# A minibinder against an ABC-type periplasmic amino acid transport domain

Target sequence: MSSSIVRPFRSAFAVLFSFFLIAPPVASETLTVATGDWPPYVSPQLKHYGVTARIVKEAFEAAGDEVVFQFFPWKRTLLMSEEGLADASFPWSHKPEREAHHYYSDSIGRYGYVFFHLKTKTFEWRDLSDLRSLKVGGTNSYNYGDDFVNASKDGLFEIEWVHSDELNWRKMLAGRLDIFPSDVEAGYAELRDLFPAEQARRITHHPHPLKPLTTMHLLFSMEKPESLERLKRFNTGLQQLHAEGKIEQYLRESREGQYRLVSEEVREEGL

Starting binder, 81 residues: PDFEFQFNPYRYMSSPGPRNQAREFIRQALREQRAKGLLGKLSVEELFKKFLDYLGADEKKLSKEMYEKLFDMFKEVKKEF

Here is the predicted structure of the unmutated complex.
């Protein structure tokens, strides 16, 4: 029986010491990411700062990075990433002036107009002429695009114009309106702000949008030498969120109103 | 989408959370103006016009009432500087 006590003690100490000296994987970075206020996508007034902000944060974390959000007016937000005063900014669609100064992530979401309707009033449509039998709403001064407005002027259907989306929702809940266009995420957010959950849940959207939805992206500054490697890690983390079903989960949670902070104004109005 | 990204002063003046965010935007602009040496050189109205530019606000689209509310808030926050 050799020096078993000495050998296990020295080996155990060396193993424990080697374990504590094992470097962590690739060094974690903390990025400064500029953004603005566009509920329910991103807002300092929402849990997780909104659904798109949550996706951005967790995609970075999945890749081993951390993020600090800074909130500015949108004009300043774009300048912050363009000039490298922040590492990145979001959310942005593709535009030539933005593409000239930034590397674009994969899509972090989409926005645009969809037709909202009661769950009990299903319909099928592909072309605007398919809407002719429906009571179609609209809000004055909104830009739905020329095709939608011209279809009404050409007599395919009549748009029932009102001065606010709230009136469109109230007409729909009363059965006096079949459809109207609203932003796919902002529409659900507005429903939760205006109505009890049981009333808001009566309404859904048709999967075929009024126009193809616009993709949103995280924009990395070309002024930062690290940006291409950071972009690759972010896209890998984003792909992991997609594979885990978290993107769809977070969108459902947002549409259900789970990111709202409690509002005394909504409770008092409900009296 | 371009309308969705424009500054909406009515949103920022309607409730406490958005108003606090508007005050923070004023602080951001004033820190930048101070770093440029402008606080001692320009009038409060000239500094406010630079703040409207910082916001990306189109002054022509502001009502007189909203302009005055924003200007009053700007003057209040400027006292911190």

The target was the periplasmic component of an ABC-type amino acid transport/signal transduction system. The binder's first helix met a target loop at D37 and P39, while its second and third helices lay against the target stretch from F71 to R76. Its N-terminal loop reached target W74. Nothing was measured in the lab: the structures and the effects of all swaps were computed predictions.

## The second helix and the contacts with target F72 to K75

The first design combined F3H with F25Y and was predicted to improve binding. Binder position 3 had no steady contact with either side chain. In the second helix, Y25 kept the phenylalanine's packing against target F72 and P73 and added a hydrogen bond to the F72 backbone. That bond plausibly explained the gain, though neither swap was tested alone. Both entered the parent sequence, the best so far and the basis for further swaps.

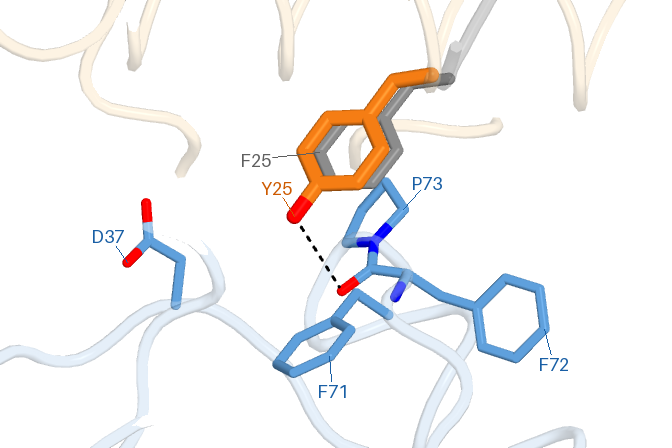
F25Y beside target D37, F71, F72 and P73, with the old side chain gray, the new one orange and target residues blue. Dashes in these pictures mark polar contacts in a single prediction; the discussion ignores those that don't recur across predictions.

F5G with D53R was expected to hurt, and the parent stood. Glycine removed the N-terminal loop's light touch on target W74. In the third helix, D53 had held target K75 through a salt bridge and a backbone hydrogen bond, whereas arginine only grazed it, probably because the two positive charges repelled.

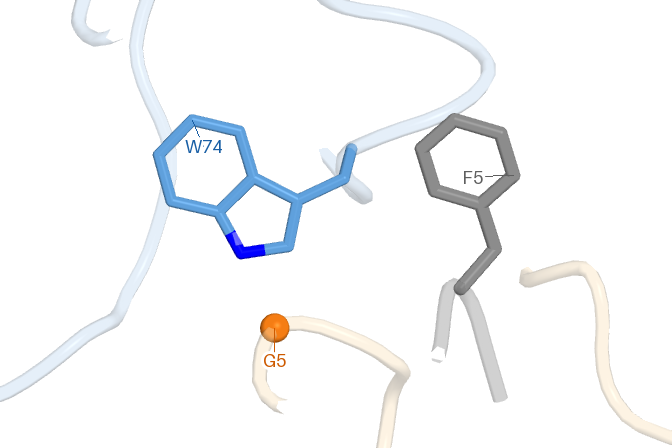
F5G near target W74, with the old binder laid onto the new pose.

## The N-terminal loop and first helix

Pairing P1Y with Y54F was predicted to impair binding, so neither was kept. Binder P1 had nestled among target W38, W74, P91 and W92; tyrosine retained only W38. In the third helix, F54 preserved the packing on target P73 and R76. The pose shifted and binder D2 lost its hydrogen bond to target Y111. New contacts, including a salt bridge from binder E4 to target R98, apparently did not compensate.

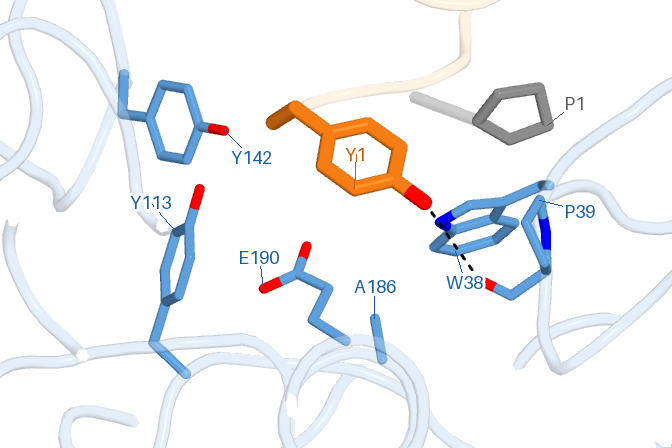
P1Y with target W38, P39 and Y113 among the residues drawn, and the old binder laid onto the new pose.

The design carrying H3W and Y12R was expected to hurt and was dropped. Binder position 3 still made no lasting contact. In the first helix, R12 exchanged the tyrosine's hydrogen bond and packing with target D37 for a salt bridge to target D193. The binder moved, and its R11 lost target D37 and P39, suggesting that the new charge pair came at the expense of an existing one.

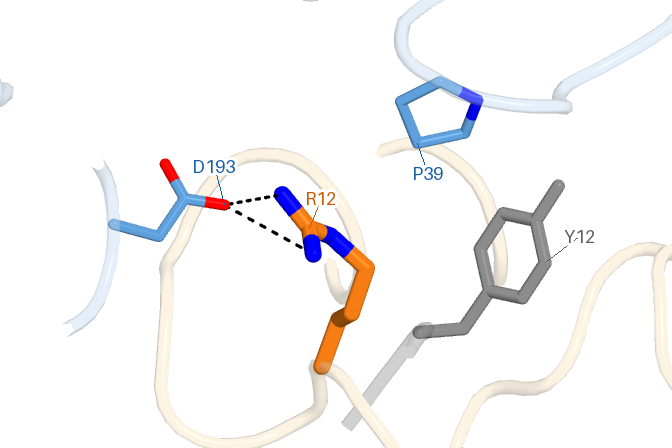
Y12R with target P39 and D193, the old binder overlaid on the new pose.

Together, D2N and R11E were predicted to impair binding, leaving the parent unchanged. Binder N2 rested against target W38 and Y111 but lacked the aspartate's hydrogen bond to Y111. Binder E11 lost the arginine's contacts with target D37 and P39, as might follow from placing one acid near another. In the shifted pose, binder P1 also left its tryptophan partners.

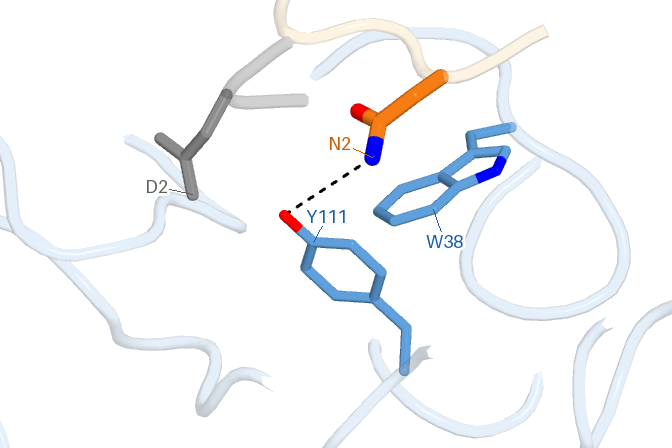
D2N with target W38 and Y111, the old binder overlaid on the new pose.

Y12F with K61Y was expected to help, and both swaps joined the parent sequence. Binder F12 still lay against target D37, now without a hydrogen bond, while loop position 61 had no steady contact before or after. Elsewhere, binder F5 gained packing on target Y111. That may have contributed, but the contacts at the swapped positions did not explain the gain.

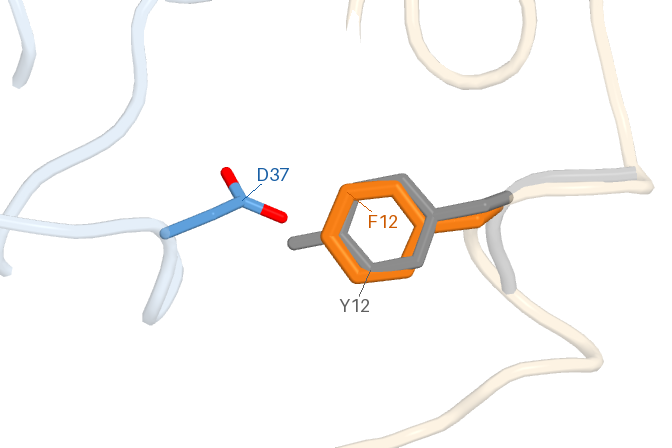
Y12F beside target D37.

P9A and L62M left predicted binding about the same and were not adopted. Neither position, one in the first helix and one in a later loop, steadily touched the target in either form. The pose shifted nonetheless: binder D2 gained a salt bridge to target R98, while P1 lost target W92 and F5 lost target W38 and Y111.

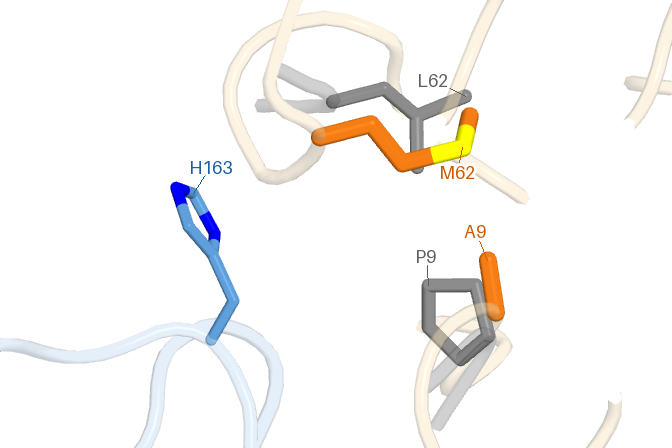
L62M and P9A with target H163, the old binder laid onto the new pose.

Combining F5Q with the reversion F12Y was predicted to impair binding, and the parent stayed. Binder Q5 kept the ring's contact with target W38 but not with Y111, while Y12 recovered its hydrogen bond to target D37. Among other rearrangements, binder Q6 left target W74 and G17 lost its backbone hydrogen bond to target Q45. A polar amide may have suited the aromatic patch less well than a ring.

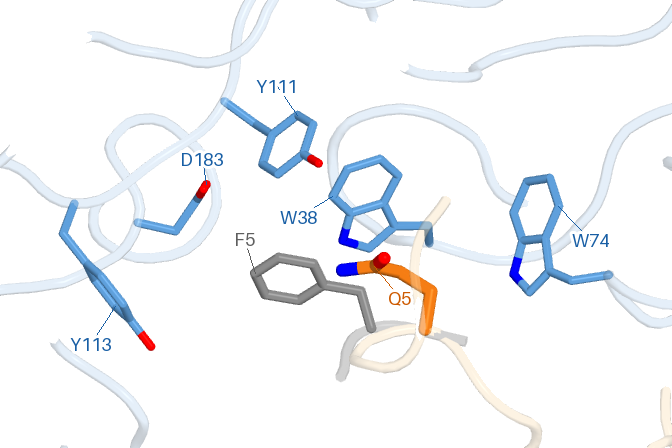
F5Q amid target W38, W74, Y111, Y113 and D183.

## The third helix and the target surface around K75

F5A plus D53Q was expected to hurt and was set aside. Alanine lost the packing of binder F5 on target W38 and Y111. Neutral Q53 merely brushed target K75, without the salt bridge or backbone hydrogen bond. As with F5G and D53R, either swap could have been responsible.

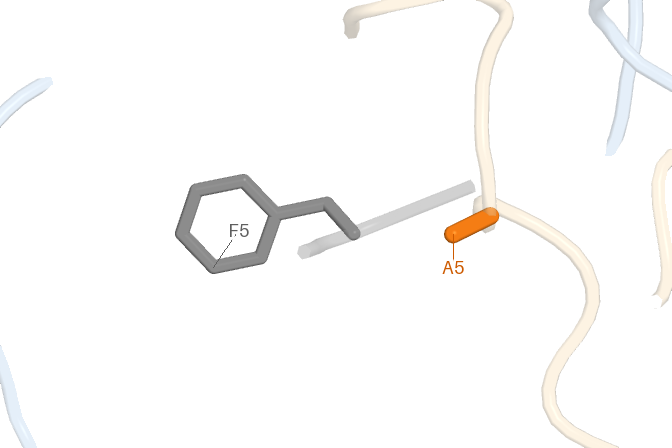
F5A with the old binder laid onto the new pose and no target residue close enough to draw.

Y54D with G56W was predicted to impair binding severely, and neither was retained. Binder D54 kept target P73 and formed a backbone-to-backbone hydrogen bond with K75, but lost the tyrosine's packing on R76. Where the binder's loop glycine had hardly reached target K75, tryptophan pressed against W74, K75, L78 and W92. The pose shifted, and binder R11 and F12 both lost target D37, with R11 pairing instead with target E190. The added bulk may have displaced the binder.

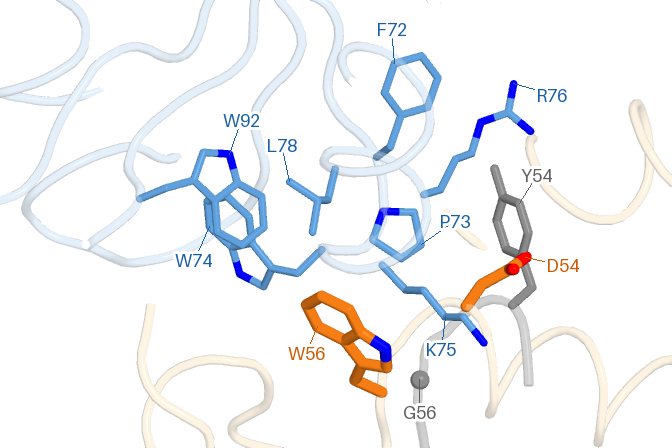
Y54D and G56W against target F72 to R76, L78 and W92.

## The second helix and its neighbours along the interface

The design with Y25R and E32Q was expected to hurt greatly and was discarded. In the parent, Y25 had packed against target F72 and P73 and bonded to the F72 backbone, while E32 formed a salt bridge with target R76. The variant could not be placed reliably on the target, so its contacts were unknown. Removing a ring and an acid plausibly weakened both attachments.

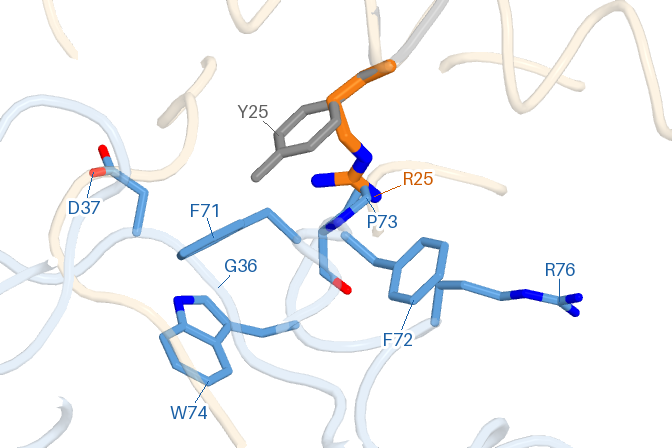
Y25R laid onto the earlier design's pose, near target residues including F72, P73 and R76.

A large impairment was predicted for Y25L with Q28F, so the parent stood. Leucine could not supply the tyrosine's side-chain hydrogen bond to the target F72 backbone, nor phenylalanine the glutamine's bond to the target F71 backbone. No trustworthy pose emerged, but the result suggested that hydrophobic side chains alone served this exposed backbone poorly.

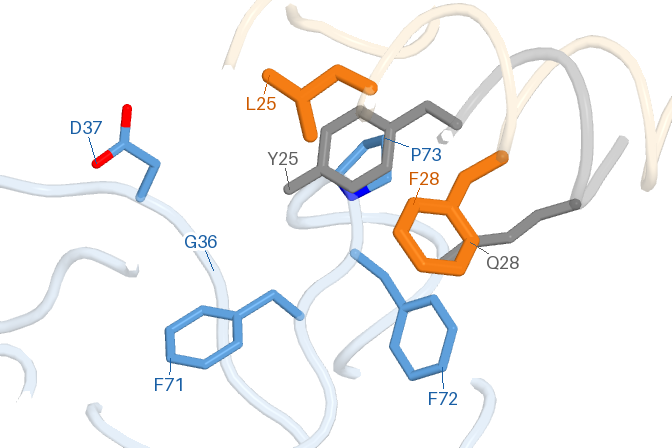
Y25L and Q28F with target G36, D37, F71, F72 and P73.

R11Y and Y25D together were expected to hurt badly and were not kept. Binder Y11 hydrogen-bonded to target D37 and packed against D37 and P39, but lacked the arginine's salt bridge and its bonds to target S43 and Q45. Binder D25 held only target P73, and nearby Q28 lost its bond to the target F71 backbone. The short acid seemed a poor substitute for a ring against target F72.

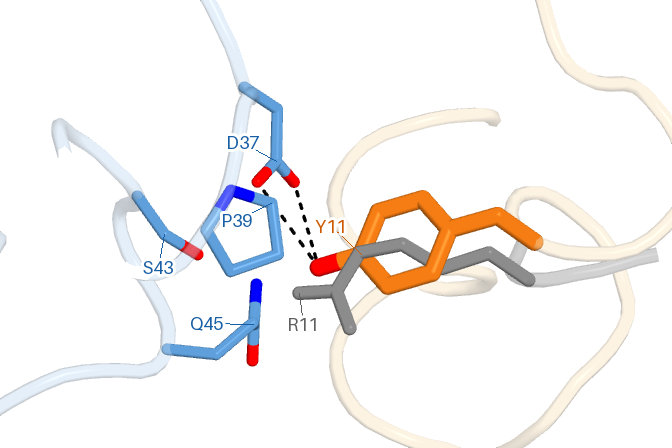
R11Y beside target D37, P39, S43 and Q45.

Little change in binding was predicted for F12Y with P18L, and the parent was retained. Binder Y12 traded packing on target D37 for a hydrogen bond. Early in the second helix, P18 had rested on target Q45, whereas leucine only skimmed D37 and Q45. The pose shifted, carrying binder F5 from target W38 and Y111 to K75.

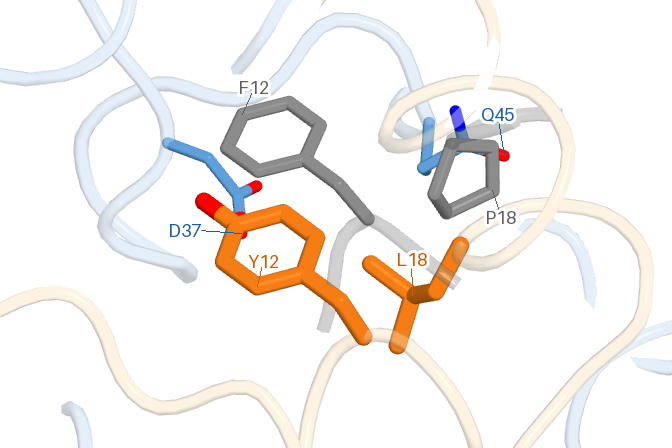
F12Y and P18L with target D37 and Q45, the old binder overlaid on the new pose.

D2A with Q28M was predicted to impair binding sharply and was dropped. Alanine gave up the hydrogen bonds from binder D2 to target S93 and Y111. Methionine still lay against target F72 but lost the bond to the F71 backbone. The binder shifted, and its P1 came away from target W74 and W92. The lost polar contacts may have helped to hold the binder in register.

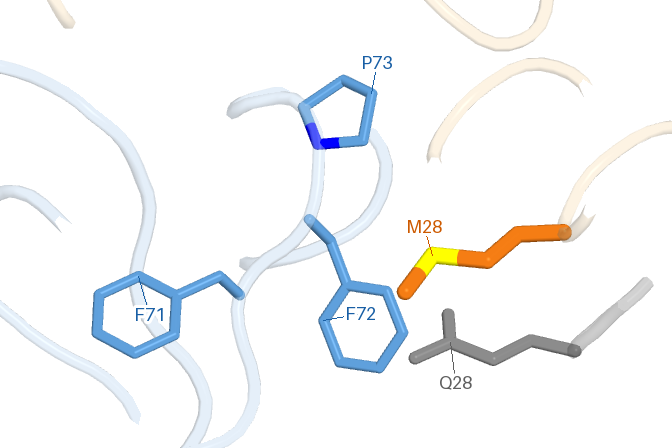
Q28M beside target F71, F72 and P73.

## The target loop at D37 to P39

F5Y with R11Y was expected to make little difference and was not carried forward. Binder Y5 leaned on target K75 instead of W38 and Y111, and Y11 again replaced the salt bridge to target D37 with a hydrogen bond and packing. Since R11Y was tolerated here, Y25D was the likelier cause of the large loss when those two were paired.

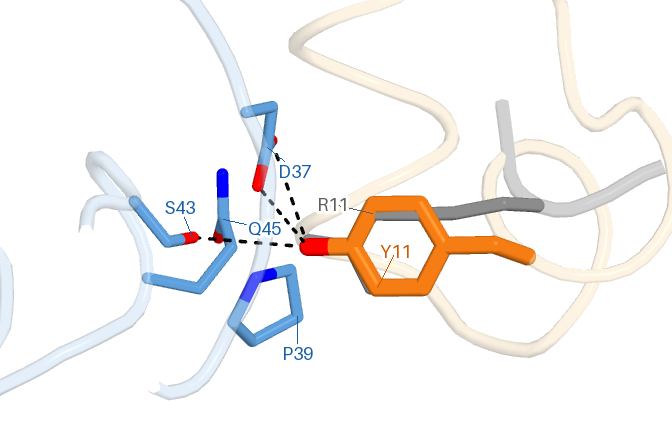
R11Y with target D37, P39, S43 and Q45.

## The whole interface

The best design carried F3H, Y12F, F25Y and K61Y. It was predicted to bind better than the start, with a confidently modelled interface.

Final sequence: PDHEFQFNPYRFMSSPGPRNQAREYIRQALREQRAKGLLGKLSVEELFKKFLDYLGADEKYLSKEMYEKLFDMFKEVKKEF

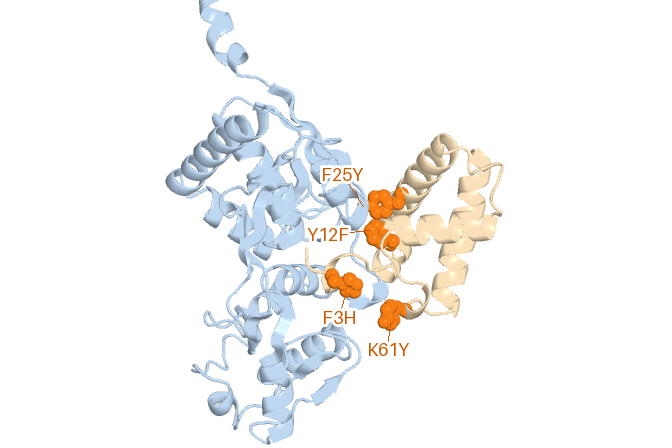
The final complex, with the target pale blue, the binder pale orange and side chains that differ from the start as orange spheres.

Because swaps came in pairs, preferences at single positions remained inferences. The predictions most clearly favored side chains that both packed against the target's F71 to P73 stretch and bonded to its backbone: tyrosine at binder position 25 and glutamine at 28. Every design that replaced either was expected to hurt greatly. Alongside them, the favored binder kept the acids E32 and D53 opposite target R76 and K75, and an aromatic ring at 54 against target P73 and R76.

At the binder's N-terminus, the predictions favored P1 among the target's tryptophans, a hydrogen-bonding aspartate at 2 and an aromatic residue at 5. Facing target D37, they accepted arginine or tyrosine at binder position 11 and a ring at 12, with phenylalanine in the best design. They argued against acids at 11, 25 or 54, arginine at 12, 25 or 53, and a bulky residue at 56, even where such swaps created new contacts.